Engineer: The target is probable cystatin-15 from Bovinae: MFWKLPLLLGLLALGPHVCSWMFEDIGKTGQEFSMCVEFAIHHFNEHQPDENAYKLLWVRRSQHKKFSLTYLMDLHLGRTICKKHDEDIDNCPLQEGPEGKKVNCTFIVDSRPLYTKFTLLNSTCQQI

The starting nanobody, numbered sequentially along its chain, is: EVQLVESGGGLVQAGGSLRLSCVASGIITSYSLLAWYRQPPGNERDWVATILGKSTLYADSVKGRFTVSRDNAKNTLYLQMNSLEPEDTATYYCWDYFRKIWGQGTLVTVSS

Backbone model:
């Protein structure tokens, strides 16, 4: 269990291998970051087998890779009552009861706004 | 096959405003990734603005002056252009990222 080492003390010995020196914390409301979040949620809904759409509940962590337009985000998503191709997911109510699944996802998104190009570099999701 | 048709271009004096429209022949949703580009005379096509869901992005040269928006019921993307400058003179194109299609363009000329 390498993840139990203290961050301050572990930087020299076993330090975080997720390249923490490459990423820095950013605000959750920046325009580029917000669009990357929308892109990641769209990608999630298109590629998961559940026909119901998931929407953002909150951003747990927001980071940016130094000297790049690469963003890391930890998102908490909730299952809605709407289908993933419905017109307006953002205003769709959350599913209640046992079918109201929640997911925590980490996404890494590369953004090339000059070319309107977004690439999902990594995604890891865990149902809660 | 989906087509995009821009309109609303024309001649306007510096400091003026125009609203461009881009009508899609297919359905657009909050999940459509749509953008405006412009091509100044004799130059390459430059990015202007992008919209996805509630999120918008703008090129630095147009921030605070231009607003991109979408009306899904009308399958229409808009670009509201205020405080126009001669440097904004260009043919403006809309772009649908996921469908990989361009509109035909609408010419905007800003006179000093």
């Amino acid at each position: 269990m390498f993840w139990k080492l203290p961050l301050l003390l572990g930087l020299l010995a076993l330090g975080p291998h997720v390249c923490s020196w490459m990423f820095e914390d950013i605000g959750k409301t920046g325009q580029e970051f917000s669009m990357c979040v929308e892109f990641a949620i769209h990608h999630f809904n298109e590629h998961q087998p559940d026909e119901n759409a998931y929407k953002l509940l909150w951003v747990r962590r927001s980071q940016h890779k130094k000297f790049s337009l690469t963003y890391l985000m930890d998102l908490h998503l909730g299952r809605t009552i709407c289908k993933k191709h419905d017109e307006d997911i953002d205003n769709c109510p959350l599913q209640e009861g046992p079918e109201g699944k929640k997911v925590n996802c980490t996404f890494i998104v590369d953004s090339r706004p000059l070319y309107t190009k977004f690439t999902l570099l990594n995604s890891t999701c865990q149902q809660i | 096959e989906v087509q995009l048709v821009e309109s609303g271009g024309g001649l306007v004096q510096a400091g003026g405003s125009l609203r461009l429209s881009c009508v899609a022949s297919g359905i657009i949703t909050s999940y459509s990734l749509l953008a405006w580009y412009r091509q100044p005379p004799g130059n390459e096509r430059d990015w202007v603005a992008t919209i996805l869901g509630k999120s918008t992005l703008y090129a630095d040269s147009v921030k605070g002056r231009f607003t991109v928006s979408r009306d899904n019921a009308k399958n229409t993307l808009y670009l509201q252009m205020n405080s126009l400058e001669p440097e904004d003179t260009a043919t403006y194109y809309c772009w649908d990222y996921f469908r990989k299609i361009w509109g035909q363009g609408t010419l905007v000329t800003v006179s000093s």

Analyst: All structures and binding changes here are computed predictions, not measurements.

Engineer: For predicted binding, is the nanobody's Leu33→Val/Leu57→Val candidate an upgrade or a downgrade?

Analyst: A large downgrade. In the binder, Leu33 of CDR1 rests against target Phe118, while Leu57 of CDR2 spans target Gln31, Glu32, Met35 and Pro113. Valine may be too short to reach them, but no reliable pose emerges to check this. The starting design remains the parent sequence.

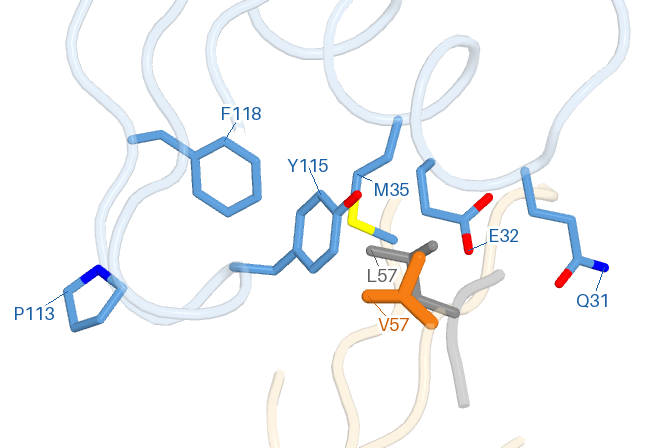
Leu57→Val near target Gln31, Glu32, Met35 and Pro113, with the old side chain gray, the new one orange and target residues blue. Each close-up shows one of several predicted models, with close polar atoms joined by dashes; only those that persist from model to model count as bonds in the text.

Engineer: I'm curious whether Leu52→Phe/Ser55→Ala holds the target more firmly than the parent sequence does.

Analyst: Yes, more firmly, by prediction. In CDR2, Phe52 keeps leucine's contacts with Met35, Glu38 and Phe39 on the target helix and also reaches His42. Ala55 touches target Ser34 as well as Met35. A broad ring plausibly covers this partly hydrophobic face better, though either substitution could be responsible. Both carry forward.

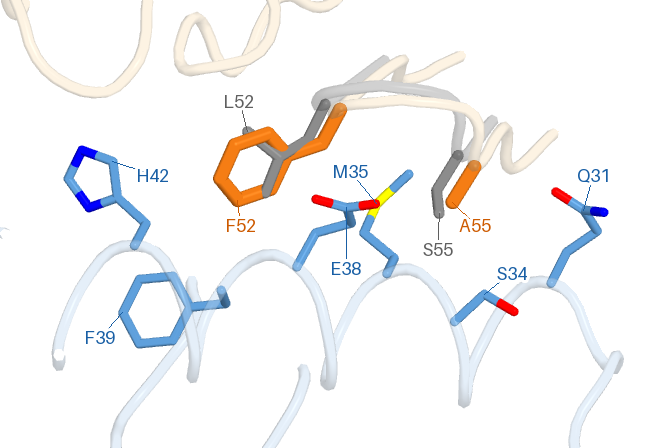
Leu52→Phe/Ser55→Ala with target Ser34, Met35, Glu38, Phe39 and His42.

Engineer: Does binding survive Phe52→His/Phe98→Thr intact?

Analyst: No, it is predicted to weaken. His52 touches the same target residues as phenylalanine but is more polar. In CDR3, Thr98 finds no lasting contact where Phe98 meets target Phe39 and His42. Less hydrophobic cover on the helix is a likely cause. The parent sequence stays.

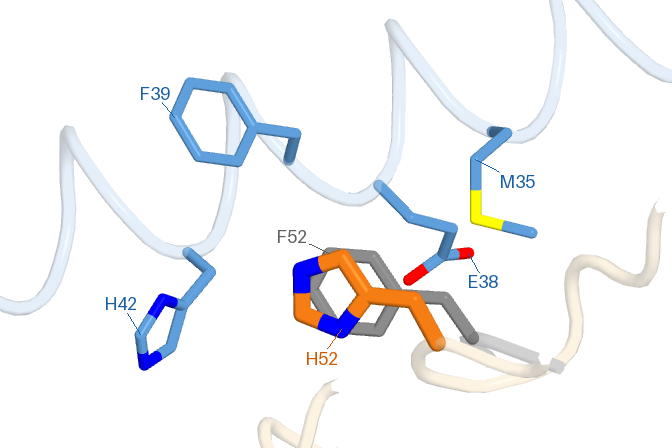
Phe52→His with target Met35, Glu38, Phe39 and His42.

Engineer: Would Tyr31→Ser/Phe52→Pro bind any differently from the parent sequence?

Analyst: Yes, far more weakly in the prediction, so it is dropped. Binder Tyr31, in CDR1, lies against target His42 and Ile89 and hydrogen-bonds to Asn45. The candidate removes both that ring and Phe52's, and proline may distort CDR2. Without a dependable pose, the cause stays uncertain.

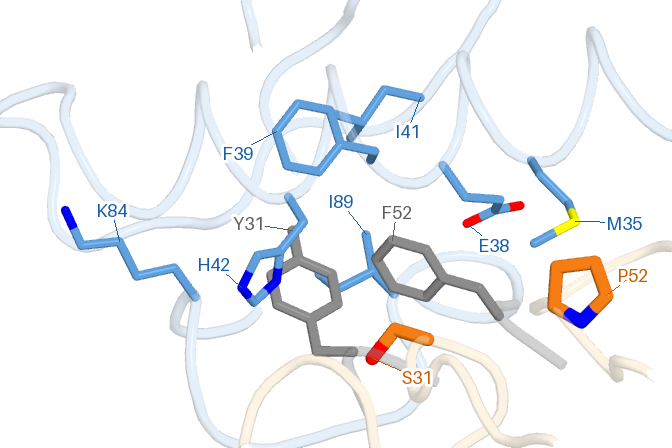
Tyr31→Ser/Phe52→Pro with target Met35, Phe39, His42 and Ile89.

Engineer: Describe the predicted binding consequence of Ala55→Arg/Leu57→Ser.

Analyst: Decline, and a steep one. Arg55 gains a salt bridge to target Glu38, and Ser57 hydrogen-bonds to target Gln31 and Glu32. However, leucine's packing against target Met35 and Pro113 disappears. Polar bonds compete with water and may not repay that loss, or arginine may fit poorly. Neither is kept.

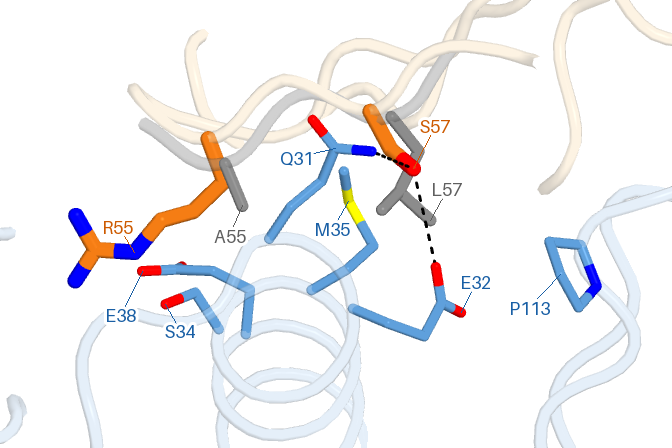
Ala55→Arg/Leu57→Ser with target Gln31, Glu32, Met35, Glu38 and Pro113.

Engineer: Would one anticipate Thr29→Asn/Tyr31→Asp binding less well than the parent sequence?

Analyst: No, better binding is predicted, and this becomes the parent sequence. Asp31 hydrogen-bonds to target His42, but gives up tyrosine's contacts with Asn45 and Ile89 and approaches the like-charged Glu46. Asn29 only grazes target Asp86 and Glu87, whereas threonine packs against Glu87. These contacts do not readily explain the gain.

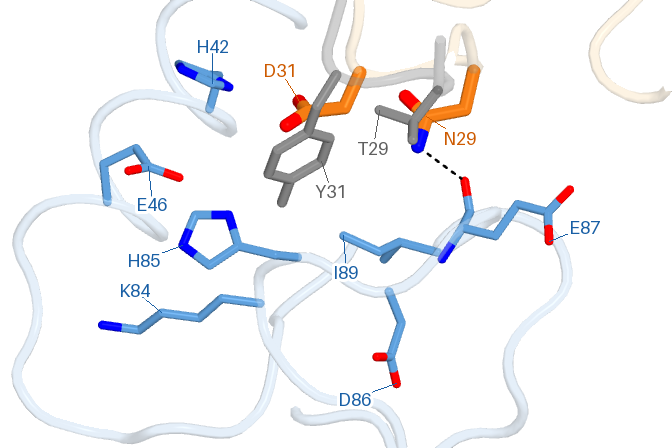
Thr29→Asn/Tyr31→Asp with target His42, Glu46, Asp86, Glu87 and Ile89.

Engineer: Is Leu33→Ile/Tyr97→Arg an upgrade or a downgrade?

Analyst: Neither; the prediction is a sideways move. Ile33 loosens the contact with target Phe118. In CDR3, Arg97 trades tyrosine's hydrogen bond to the target's Phe118 backbone for one to the Thr116 backbone, but brings positive charge near target Lys117. Gains and losses may cancel, and the parent sequence stands.

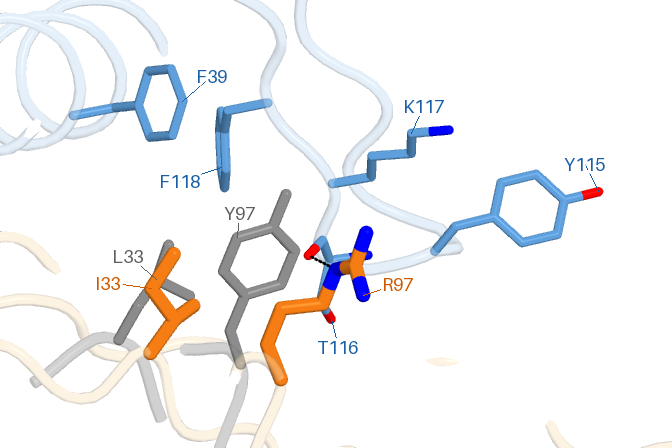
Leu33→Ile/Tyr97→Arg with target Thr116, Lys117 and Phe118.

Engineer: Does Tyr97→Lys leave the target bound more firmly?

Analyst: Yes, firmer binding is predicted. Lys97 hydrogen-bonds to the target backbone at Tyr115 instead of Phe118, and still packs against Thr116 but no longer Lys117. Binder Leu33 and Ala35 gain contact with target Thr116, and framework Tyr37 bonds to the target's Leu114 backbone, although some contacts elsewhere lapse. The flexible side chain may let this stretch settle better, without the close charge repulsion modelled for arginine. Lys97 carries forward.

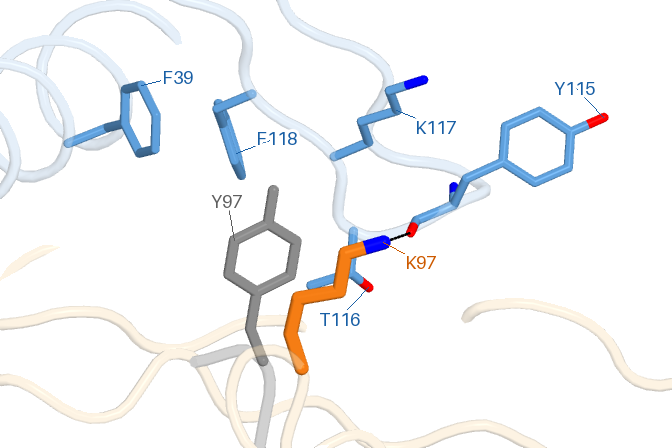
Tyr97→Lys with target Tyr115, Thr116, Lys117 and Phe118.

Engineer: Does binding survive Lys54→Arg/Trp95→Tyr intact?

Analyst: Yes, intact, as modelled. In CDR2, Arg54 loses lysine's salt bridge to target Asp90, while in CDR3, Tyr95 meets target Thr116 more fully than tryptophan does. One may offset the other. The parent sequence is unchanged.

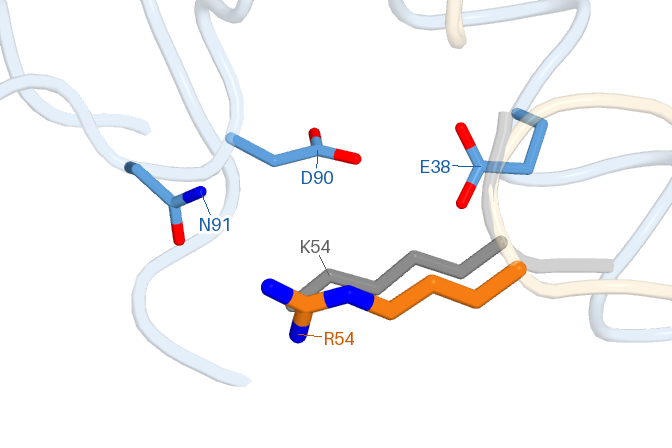
Lys54→Arg with target Glu38, Asp90 and Asn91.

Engineer: Would Ile51→Leu/Phe98→Met bind any differently?

Analyst: No, essentially no differently in the prediction. Either side chain at binder position 51 only brushes target Met35. Met98 touches target His42 more lightly than phenylalanine does, suggesting that a ring is not essential there. Neither is adopted.

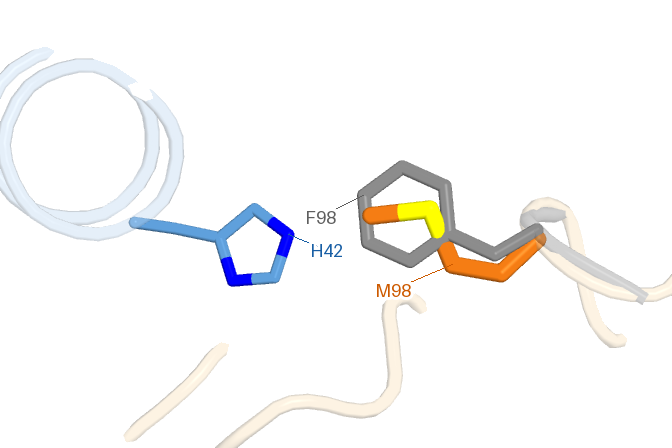
Phe98→Met with target His42.

Engineer: What is the predicted binding consequence of Lys54→His/Phe98→Tyr?

Analyst: None. His54 replaces the salt bridge to target Asp90 with a hydrogen bond, and its backbone bonds to target Glu38. Tyr98 preserves the packing against target His42. The replacements seem to do comparable jobs, and the parent sequence stays.

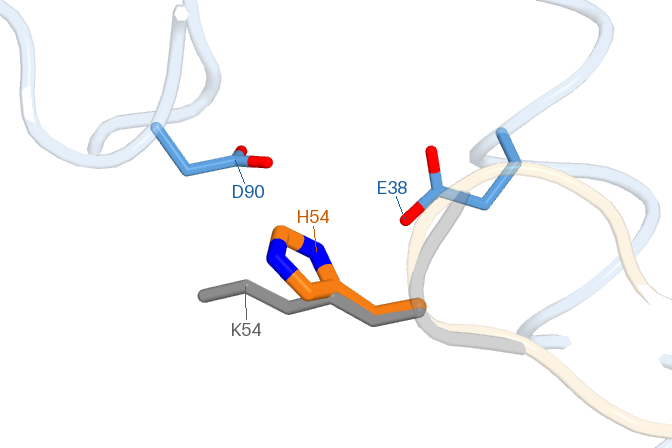
Lys54→His with target Glu38 and Asp90.

Engineer: Would one anticipate weaker binding from Phe52→Lys/Lys97→Trp?

Analyst: Yes, much weaker binding is predicted, with no trustworthy pose. Lys52 would put a charge against the target's hydrophobic Met35 and Phe39, while bulky Trp97 could forfeit the bond to the target's Tyr115 backbone. Either might do the damage, and both are discarded.

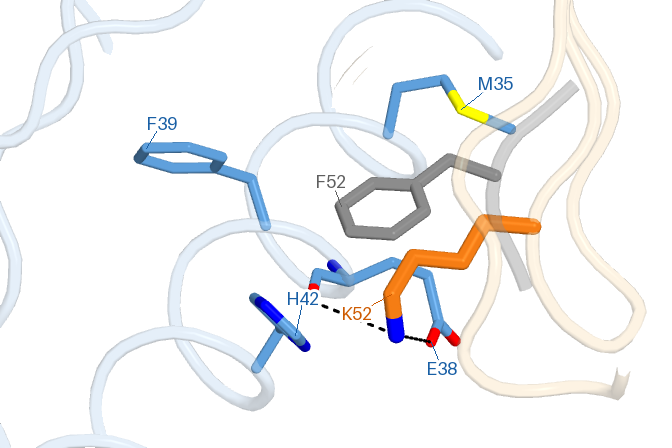
Phe52→Lys with target Met35, Glu38, Phe39 and His42.

Engineer: Is Asp31→Tyr an upgrade or a downgrade?

Analyst: Neither; computed binding is about level, so Asp31 stays. Tyrosine loses the hydrogen bond to target His42 but packs against His42, His85 and Ile89. Packing apparently serves as well as the polar bond, which cautions against crediting the earlier Thr29→Asn/Tyr31→Asp gain to aspartate alone.

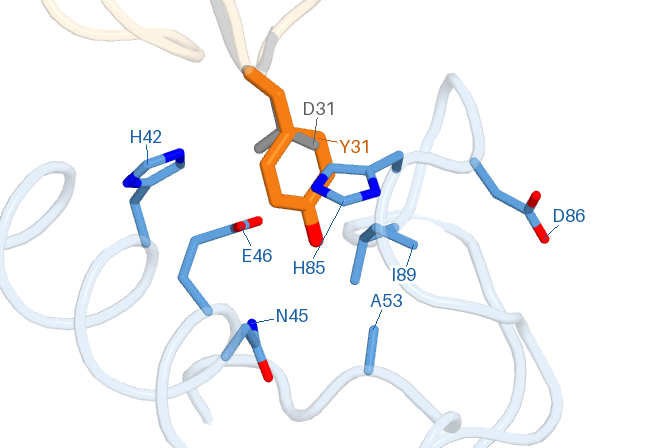
Asp31→Tyr with target His42, His85 and Ile89.

Engineer: I'm curious whether Ile27→Met/Leu33→Val grips the target more firmly.

Analyst: No, far less firmly, by prediction, and it is set aside. Binder position 27 skims target Glu87 either way. Val33 loses target Phe118 and scarcely reaches Thr116, while binder Ala35, Lys54 and Lys97 also lose contacts. Both candidates containing Val33 fare badly, suggesting that it is too short, though neither isolates it.

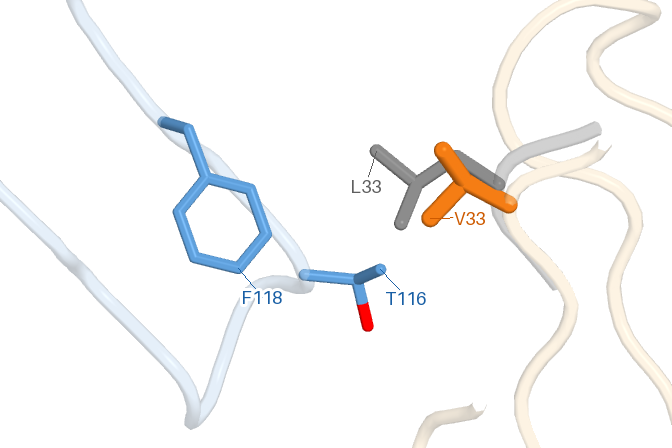
Leu33→Val with target Thr116 and Phe118.

Engineer: Does binding survive Phe52→Asp/Tyr58→Leu intact?

Analyst: No, predicted binding weakens sharply, and the complex has no well-defined arrangement. Binder Tyr58 hardly meets target Gln31, so suspicion falls on Asp52, which would remove the ring and put negative charge beside target Glu38. A structural role for Tyr58 remains possible. The parent sequence stands.

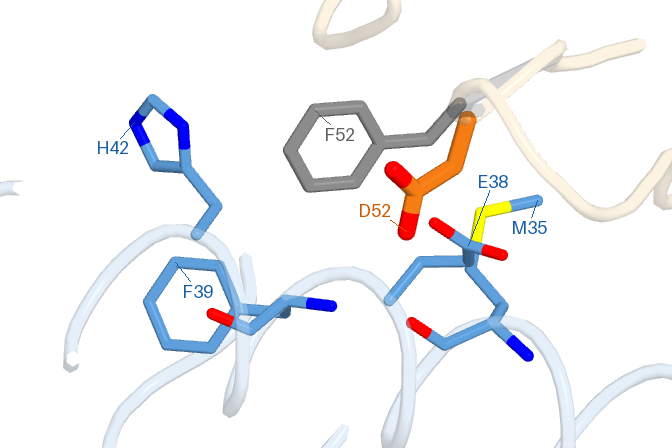
Phe52→Asp, laid onto the parent sequence's pose, with target Met35, Glu38, Phe39 and His42.

Engineer: Would Ile51→Pro/Thr56→Val bind any differently?

Analyst: Yes, it is expected to bind far more weakly, and is not kept. Both original residues only graze target Met35, with Thr56 also near target Gln31, so direct contacts explain little. No reliable pose emerges; proline may disrupt the backbone that positions binder Phe52.

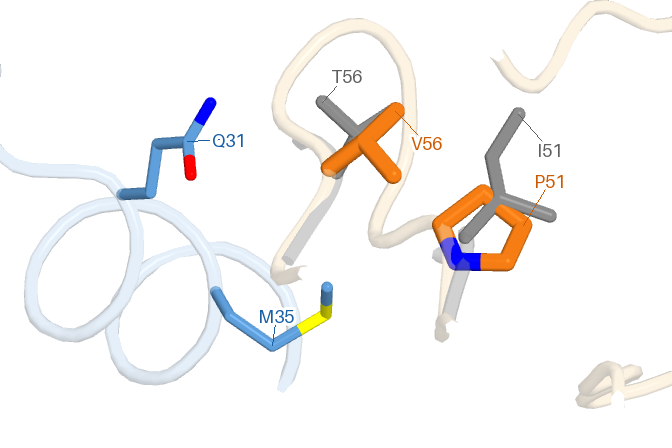
Ile51→Pro/Thr56→Val, laid onto the parent sequence's pose, with target Gln31 and Met35.

Engineer: Give the predicted binding consequence of Thr56→Ile/Tyr58→Phe.

Analyst: None. The Ile56 backbone hydrogen-bonds to target Gln31, while Phe58 has no persistent target contact. Elsewhere, binder Leu57 regains target Met35 and binder Lys97 loses its bond to target Tyr115. These peripheral CDR2 positions appear to tolerate the pair, and the parent sequence stays.

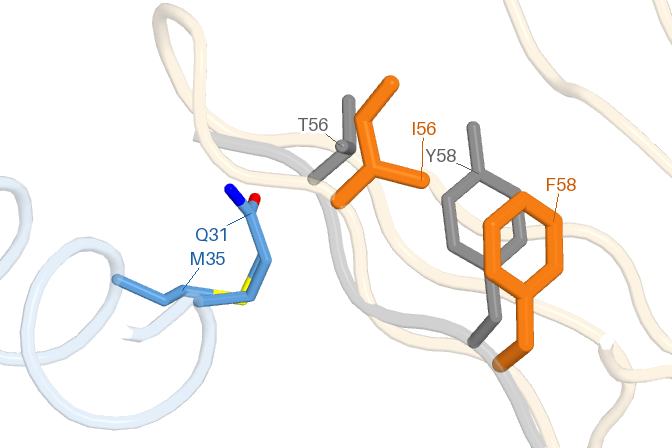
Thr56→Ile/Tyr58→Phe with target Gln31 and Met35.

Engineer: Which design is best overall?

Analyst: The one carrying Thr29→Asn/Tyr31→Asp/Leu52→Phe/Ser55→Ala/Tyr97→Lys. It is predicted to bind far better than the start, with a confidently modelled interface: EVQLVESGGGLVQAGGSLRLSCVASGIINSDSLLAWYRQPPGNERDWVATIFGKATLYADSVKGRFTVSRDNAKNTLYLQMNSLEPEDTATYYCWDKFRKIWGQGTLVTVSS

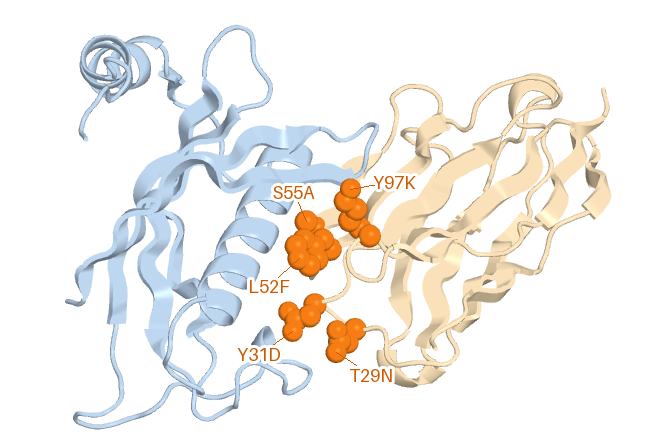
The final complex, with the target pale blue, the binder pale orange and side chains that differ from the start as orange spheres.

Engineer: What does this target want from a binder?

Analyst: The predictions favor covering two surfaces. On the target helix from Gln31 to His42, they favor a hydrophobic ring at binder position 52, a small residue at 55 and leucine at 57. Binder position 31 can meet target His42 with aspartate or tyrosine, and 98 with phenylalanine, tyrosine or methionine. Nearby, binder Lys54 pairs with target Asp90 but appears replaceable.

Along target Pro113 to Phe118, they favor packing from binder Leu33, Ala35 and Trp47, with binder Tyr37 and Lys97 donating hydrogen bonds to the target backbone. Lys97 is the only gain traced to a single substitution.

The warnings all come from paired substitutions: the predictions disfavor charged or polar residues at 52, shorter side chains at 33 or 57, and proline at 51 or 52. They also caution against trading hydrophobic packing for extra polar bonds.